Side-chain substitutions in a minibinder against a stress-response A/B barrel protein

The target is a stress-response A/B barrel domain-containing protein from fabids.

Target sequence: MSNNIIEHVVLFKVKDDVAPSEVDAMVNRINSLNSLDQTLHLTMAPLLSFRSTQASLNFTHILHARYNSKHDLEEYTVHPSHVAVVKVNAPLCQDIMAFDWVANENLRGESVILAPGSAIQVTLFKLKEGLEDRVDEILRAVMEIQEELKTKGAVQVTCGDNFSPGRAKGFSMASLVVFPGLKELEAADSHVDIHKNHKIKDYLECVMVVDFVVPSLTASN

Starting binder sequence: SEEAERVARLAAEFLENWQDPETADERREFFEEMIIIIARMESRASPEDRARLERFRQKLEGARALNERNPGDPFSQTALRVIDAALRELDRQ

Backbone model:
């Protein structure tokens, strides 16, 4: 059976009154989880850009991680190091959203680990009510739209249905697009307003688009 | 409190579902949510909240015993790891 990776994304709204040094510590604690055997790739970073068609949504930081299977994601979740980090960090956050999907491509080797300096755009989709029988059609349209970004400098695209709805506020689909760097993302993004795309715009209740850059990790592992 | 009641409802749903491989995603999510709730309650737990957490502990221990009856089953082994992690967190309260 092909082994498609699990994409894991968490959005954090850090409370306004958390000191910058404690924000740095929060980021470092999460990035230290990159050393766990279960993680293929894990990055915690501040968002460079957050855009939402729903004005009440606002986030400041993103965790992106990859796991070889749902089993490895579960092993990560219950790992004592992860639990310890959550216990310290959760009180610092006003809001937390989480998304998990099975990547639609079978990524292998070096392409699983995203290099420092890569620019990542994550798009999260909330569908209008009553579209349960059209989810596969809509996901295929999302995949086609996001795959076209490979002609505009993207080097990797994953899309899927969210299988972790509990902290997703009704968002049910996600895509992740990798660019070699911020310049490539900015060049492609000037031509992409996915919430206005005629193939899908009428199905969407809300869209969030978040951008970040994979940092150079200088913290200890 | 409303957070303690939410944890108890999630615990009940978790206990009903962890024997079923098709609910593994829900089991993982429940555990994550429980840890977040406990972390936020830690400095404000009332005697009533602690009593609700103790009833939740009792349900987890019962579920642990049930899954220990099938030690070779991969689903039961995964459930036991989740249950043990949850019990460790409750012991820290």
């Amino acid at each position: 059976m092909s082994n498609n990776i699990i994409e894991h994304v968490v959005l954090f709204k850090v409370k306004d009154d958390v000191a910058p040094s404690e924000v740095d510590a929060m980021v470092n604690r999460i990035n230290s989880l990159n050393s766990l055997d279960q993680t293929l790739h894990l990055t915690m970073a501040p968002l460079l850009s957050f855009r939402s068609t729903q004005a009440s949504l606002n986030f400041t930081h993103i965790l992106h991680a990859r796991y070889n299977s749902k089993h490895d994601l579960e092993e990560y979740t219950v790992h004592p190091s992860h639990v310890a980090v959550v216990k310290v960090n959760a009180p610092l956050c006003q809001d937390i959203m989480a998304f998990d999907w099975v990547a639609n491509e079978n990524l292998r080797g070096e392409s699983v680990i995203l290099a420092p300096g890569s620019a990542i755009q994550v798009t999260l989709f909330k569908l209008k009510e009553g579209l349960e029988d059209r989810v596969d059609e809509i996901l295929r349209a999302v995949m086609e739209i996001q795959e076209e970004l490979k002609t505009k400098g993207a080097v990797q695209v994953t899309c899927g249905d969210n299988f972790s709805p509990g902290r997703a506020k009704g968002f049910s689909m996600a895509s992740l697009v990798v660019f070699p760097g911020l310049k490539e993302l900015e060049a492609a993004d000037s031509h992409v307003d996915i919430h206005k795309n005629h193939k899908i715009k009428d199905y969407l209740e809300c869209v969030m688009v978040v951008d970040f850059v994979v940092p150079s990790l200088t913290a200890s592992n | 409190s409303e957070e303690a009641e939410r944890v108890a409802r999630l615990a009940a749903e978790f206990l009903e579902n962890w024997q079923d491989p098709e609910t593994a995603d829900e089991r993982r999510e429940f555990f994550e949510e429980m840890i977040i709730i406990i972390a936020r309650m830690e400095s404000r737990a009332s005697p009533e909240d602690r009593a609700r957490l103790e009833r939740f502990r009792q349900k987890l221990e019962g579920a642990r015993a049930l899954n220990e009856r099938n030690p070779g089953d991969p689903f039961s082994q995964t459930a036991l790891r989740v249950i043990d992690a949850a019990l460790r967190e409750l012991d820290r309260q």

All structures and outcomes described here are computed predictions, plausible but untested by experiment.

The first variant is Arg27→Asn/Arg28→Asn/Arg40→Ser, in the binder's second helix. Arg27 forms a salt bridge with target Glu74, and Arg40 hydrogen-bonds to the backbone of target Cys93. Arg28 lies against the target's Leu73, Glu74 and Thr77, pairs with its Asp100 and hydrogen-bonds to its Ser164. The substitutions probably leave the binder holding far less tightly, as modelled. No reliable binding geometry emerges, perhaps because short, neutral side chains lack arginine's reach and charge.

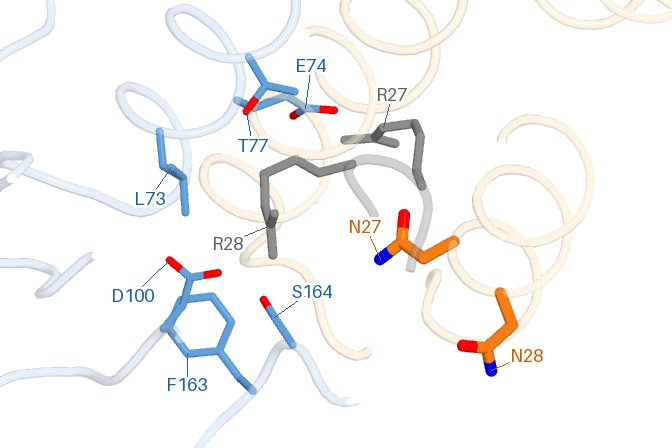
Arg28→Asn and Arg27→Asn overlaid on the baseline pose near target Glu74, Thr77 and Asp100, with old side chains gray, new ones orange and target residues blue. Only one of the repeated predictions is pictured each time, with dashes for its possible hydrogen bonds; the text counts only contacts that most of the models share.

Asp25→Glu/Phe31→Trp/Ile36→Pro alters the same helix. Asp25 contacts target Lys70 and Phe163, Phe31 rests on target Thr77, Val78 and Val83, and Ile36 meets target Arg167. Introducing these substitutions is predicted to lower binding sharply. The binder can no longer be placed with confidence; proline may distort the helix, and tryptophan may be too bulky.

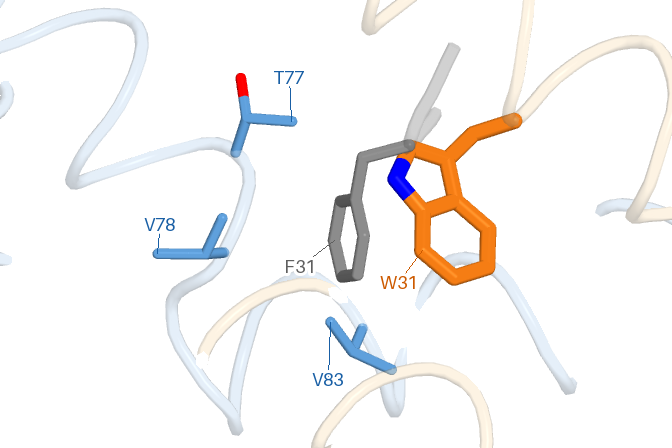
Phe31→Trp overlaid on the baseline pose beside target Thr77, Val78 and Val83.

Arg28→Glu/Ala39→Tyr/Glu89→Phe reverses the charge facing target Asp100 and replaces two neighbours of target Lys87: Ala39, which packs against it, and Glu89, its salt-bridge partner in the fourth helix. The combination is expected to lower affinity greatly. The new contacts are uncertain, but repulsion from target Asp100 and crowding around target Lys87 are plausible causes.

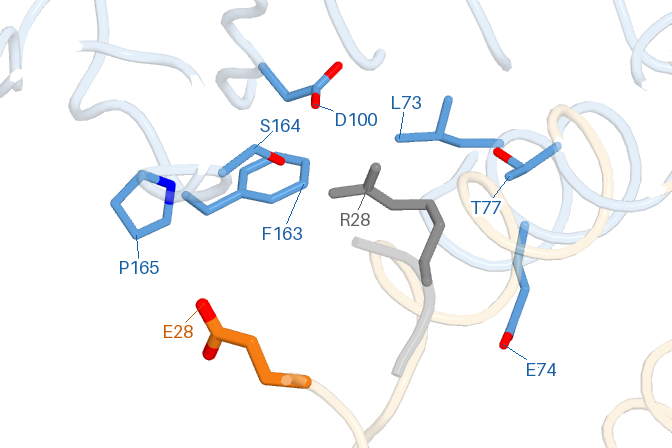
Arg28→Glu overlaid on the baseline pose near target Glu74, Asp100 and Ser164.

In Ile35→Leu/Ile36→Glu/Lys59→Phe, the original Ile35 touches target Val83 and Val86, Ile36 touches target Arg167, and Lys59, in the third helix, has no stable partner. In the predictions, this variant looks like a large step backward. Its position is unresolved. Leucine's different branching may fit the valines poorly, or glutamate may remove useful nonpolar surface.

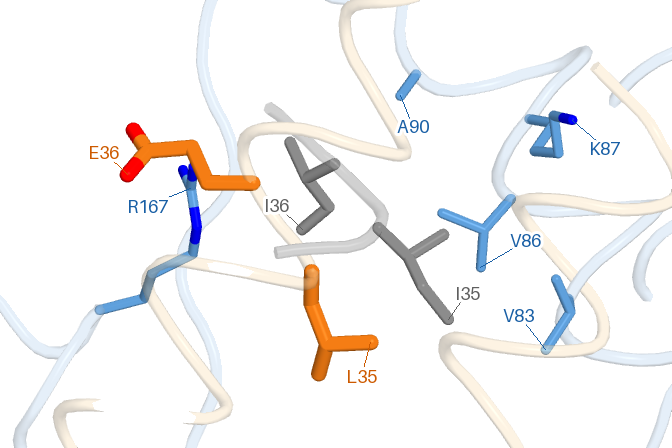
Ile35→Leu and Ile36→Glu overlaid on the baseline pose near target Val83, Val86 and Arg167.

Arg28→Leu/Ile36→Leu/Arg81→His changes the residues facing target Asp100, Arg167 and Glu75, respectively. The computed result is a binder that holds far less tightly. No dependable pose is found. Asparagine, glutamate and leucine all lack the positive charge of binder Arg28, which suggests that its salt bridge matters, although none is tested alone.

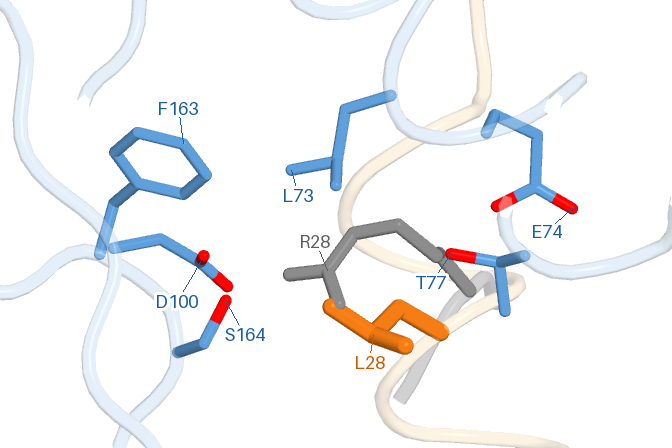
Arg28→Leu with target Leu73, Thr77 and Asp100.

Phe31→His/Ala85→Leu/Arg88→Tyr replaces the ring over target Val78 and Val83, together with two fourth-helix residues: Ala85 grazes target Val78, and Arg88 makes no lasting contact. Introducing the three is predicted to lower binding severely. The resulting complex is ill defined. Histidine may be too polar for the valine patch, and leucine too large for the space beside it.

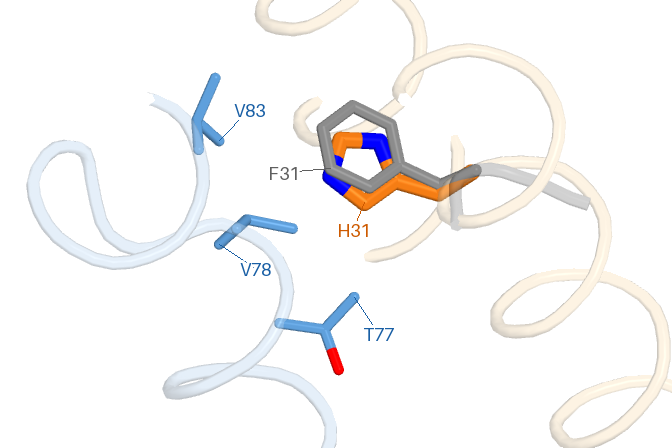
Phe31→His with target Thr77, Val78 and Val83.

Glu33→Asp/Ala39→Gly/Glu42→Asp shortens three second-helix residues. Glu33 pairs with target Arg167, while Ala39 rests on target Lys87 and Glu42 only brushes it. These substitutions are expected to raise affinity, and the variant becomes the baseline. Asp33 keeps the salt bridge, Gly39 skims target Lys87 and Pro91, and Asp42 has no regular partner. Binder Arg40 gains packing and a backbone hydrogen bond with target Ala90, which may account for the improvement.

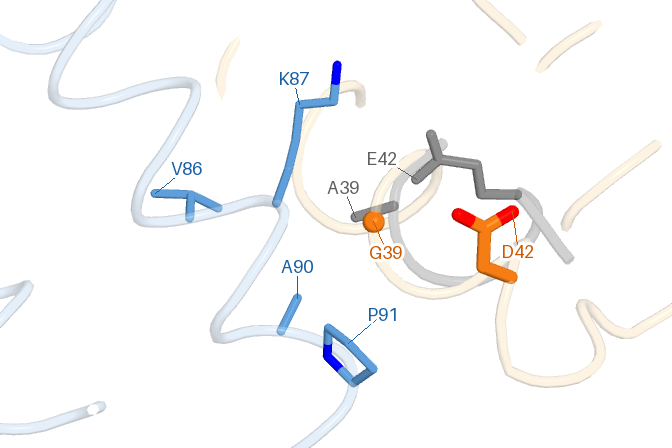
Ala39→Gly and Glu42→Asp with target Lys87, Ala90 and Pro91.

Ala24→Asp/Ile36→Phe/Thr78→Ile is made on this baseline, where Ala24 lightly touches target Glu74, Ile36 lies against target Arg167, and Thr78 has no consistent contact. As modelled, the variant looks like a major setback. It has no trustworthy pose, so repulsion between the new aspartate and target Glu74, or a poor fit of the aromatic ring, remains conjecture.

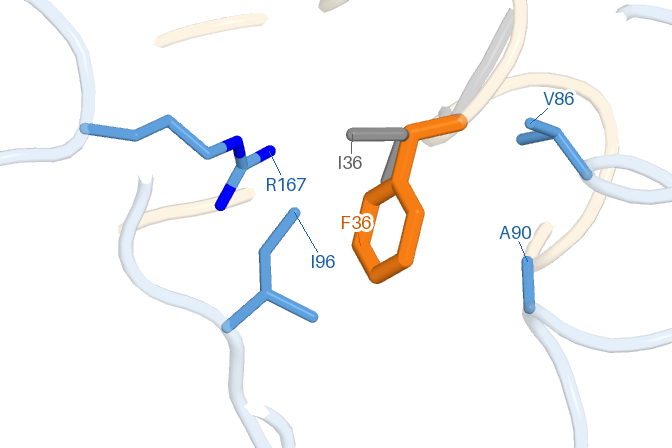
Ile36→Phe with target Val86, Ala90, Ile96 and Arg167.

Asp25→Lys/Phe31→Asp/Arg40→Asn replaces the salt-bridge partner of target Lys70, the ring on the valine patch, and the arginine bonded to the backbone of target Ala90 and Cys93. Predicted binding is far weaker. The binder's placement becomes uncertain, probably because lysine faces a like charge and aspartate brings a charge to a nonpolar surface.

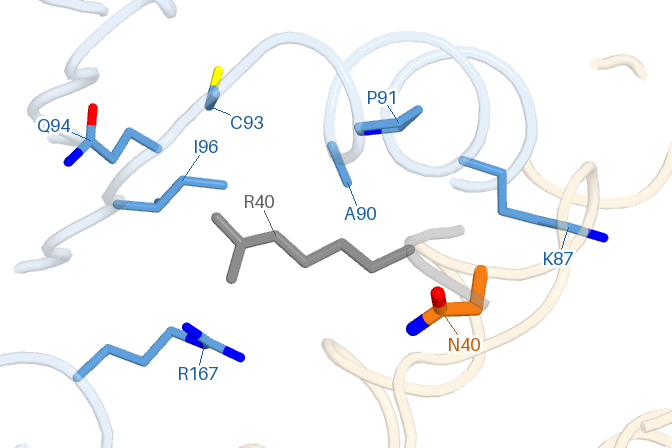
Arg40→Asn overlaid on the baseline pose near target Ala90, Cys93 and Arg167.

Arg27→Leu/Ile37→Leu/Gln93→Arg exchanges an arginine paired with target Glu74 and two residues in marginal contact with target Arg167 and Lys87, respectively. Introducing them is predicted to leave binding about intact, and the baseline is unchanged. None of the new side chains engages the target steadily, but binder Arg81 gains a salt bridge to target Glu74. Binder Arg27 thus appears replaceable, at least where another arginine can compensate.

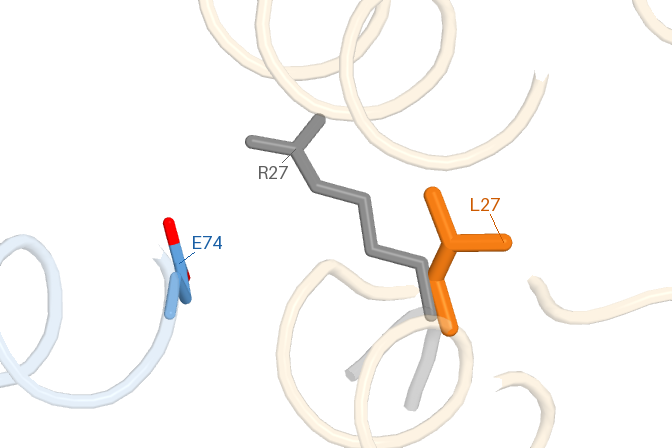
Arg27→Leu with target Glu74.

Asn67→Val/Pro74→Arg/Arg81→Ala involves third- and fourth-helix residues with no persistent target contact in the baseline. The set is expected to raise affinity and is carried forward. The new residues also lack stable partners, while binder Arg6 gains packing against target Gly166. Direct contacts at the substituted sites do not explain the gain, which may arise through the binder's own fold.

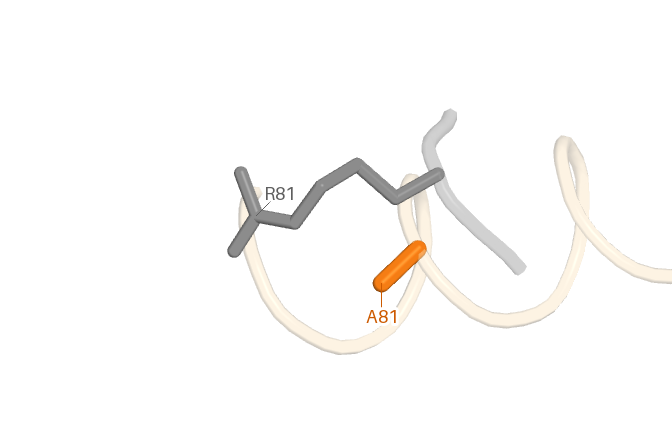
Arg81→Ala, with no target residue near enough to be drawn.

In Ala4→Met/Ala24→Asp/Met41→Leu, only Ala24 originally reaches the target, just brushing its Glu74. The modelled variant looks like a large step backward. Binder Asp24 and Asp25 now both lie near that negative charge, and the first helix loses its salt bridge from Glu3 to target Arg167 and its contacts from Arg6 to target Gly166. Binder Glu32 does gain packing on target Thr77. Charge repulsion would fit both variants containing Asp24.

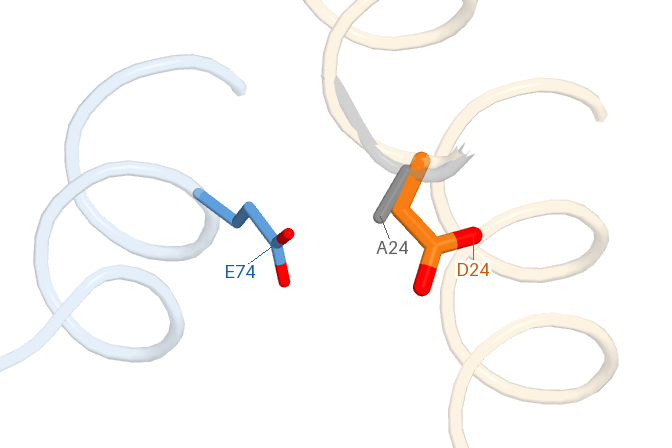
Ala24→Asp with target Glu74.

Glu29→Thr/Ile35→Val/Ala85→Asn alters three packing residues. Glu29 meets target Ser164 and hydrogen-bonds to the backbone of target Gly166, Ile35 covers target Val83, Val86 and Lys87, and Ala85 now sits on target Val78. The substitutions are predicted to leave the binder much more loosely bound. No convincing pose results; threonine and valine may fall short of their partners, and asparagine may suit the nonpolar patch poorly.

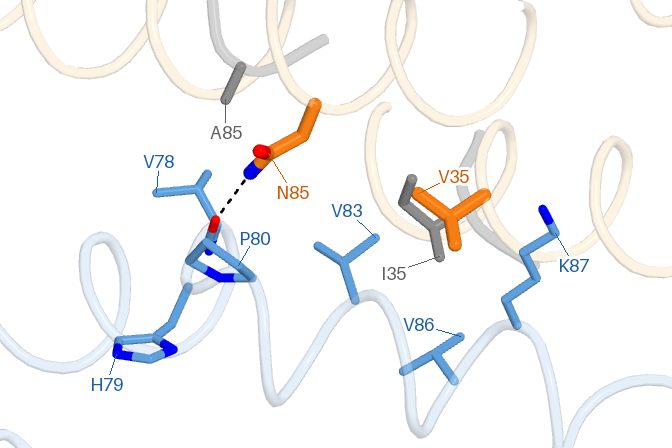
Ile35→Val and Ala85→Asn with target Val78, Val83 and Val86.

Ala24→Gln/Asp33→Glu/Gly39→Ala changes the alanine beside target Glu74 and restores the starting residues facing target Arg167 and Lys87. Introducing these is predicted to raise binding, and they enter the baseline. Gln24 grazes target Lys70, His71 and Glu74, Glu33 adds packing to its salt bridge, and Ala39 rests on target Lys87 again. This added packing may outweigh the loss of binder Arg40's contacts with target Ala90 and binder Arg6's hydrogen bond to target Gly166.

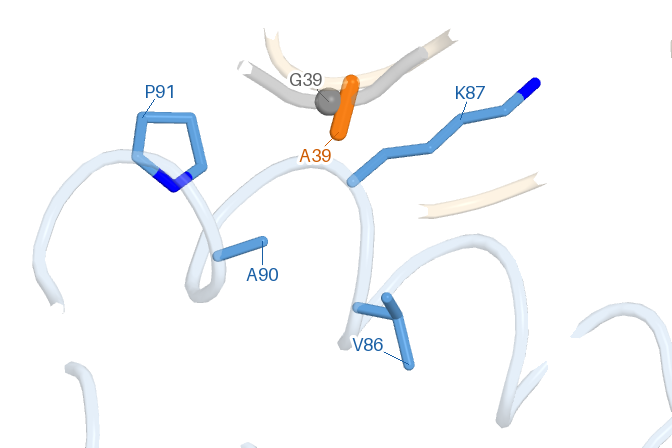
Gly39→Ala with target Val86, Lys87, Ala90 and Pro91.

Ile36→Phe/Ala39→Gly/Thr78→Ile starts with Ile36 against target Ala90, Ala39 against target Lys87, and Thr78 scarcely reaching target Glu74. The combination is expected to lower affinity greatly. Phe36 spreads over target Val86, Ala90, Ile96 and Arg167, and Ile78 meets target His71, but binder Arg6 and Glu33 no longer pack on target Arg167. The ring may disturb that arginine's surroundings, although Phe36 is never tested apart from Ile78.

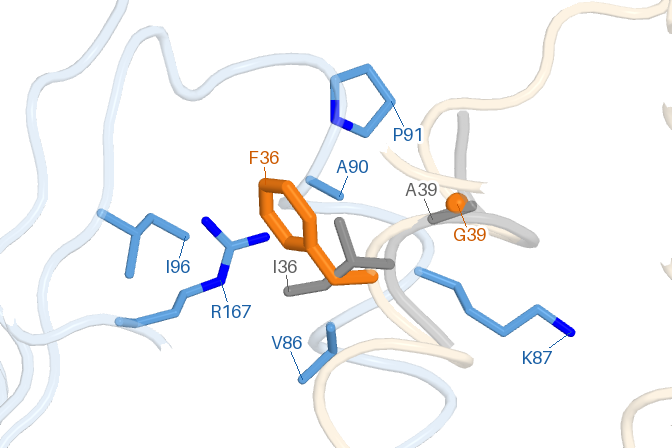
Ile36→Phe and Ala39→Gly with target Lys87, Ala90, Ile96 and Arg167.

The best design overall carries Ala24→Gln/Glu42→Asp/Asn67→Val/Pro74→Arg/Arg81→Ala and is predicted to bind far better than the start, with a confidently modelled interface.

Final binder sequence: SEEAERVARLAAEFLENWQDPETQDERREFFEEMIIIIARMDSRASPEDRARLERFRQKLEGARALVERNPGDRFSQTALAVIDAALRELDRQ

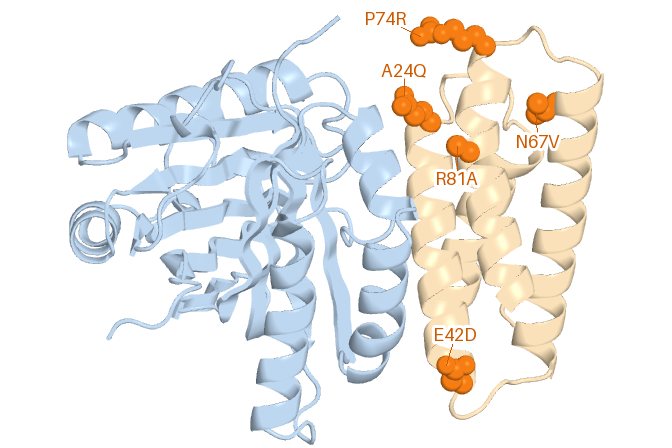
The final complex, with the target pale blue, the binder pale orange and side chains that differ from the start as orange spheres.

The predictions favor preserving the central contacts and varying their surroundings, although grouped substitutions leave individual contributions uncertain. The target's patch of Thr77, Val78, Val83 and Val86 takes closely fitting nonpolar side chains, supplied by binder Phe31, Ile35, Val82 and Ala85. Binder Ile36 and the small Ala39 extend this packing to target Ala90 and Lys87. Around them, complementary charges are favored: binder Arg28 with target Asp100, binder Asp25 with target Lys70, binder Glu3 and Glu33 with target Arg167, and binder Glu89 with target Lys87. Binder Glu29 adds a hydrogen bond to the target's backbone, whereas binder Arg27 seems more dispensable.

The same predictions argue against replacing binder Arg28, Phe31, Ile35 or Ile36, even with similar residues, since every variant that does so fares far worse. They also disfavor an acidic residue at binder position 24, beside target Glu74, where neutral glutamine is accepted. Extra bulk can add contacts and still lower predicted affinity.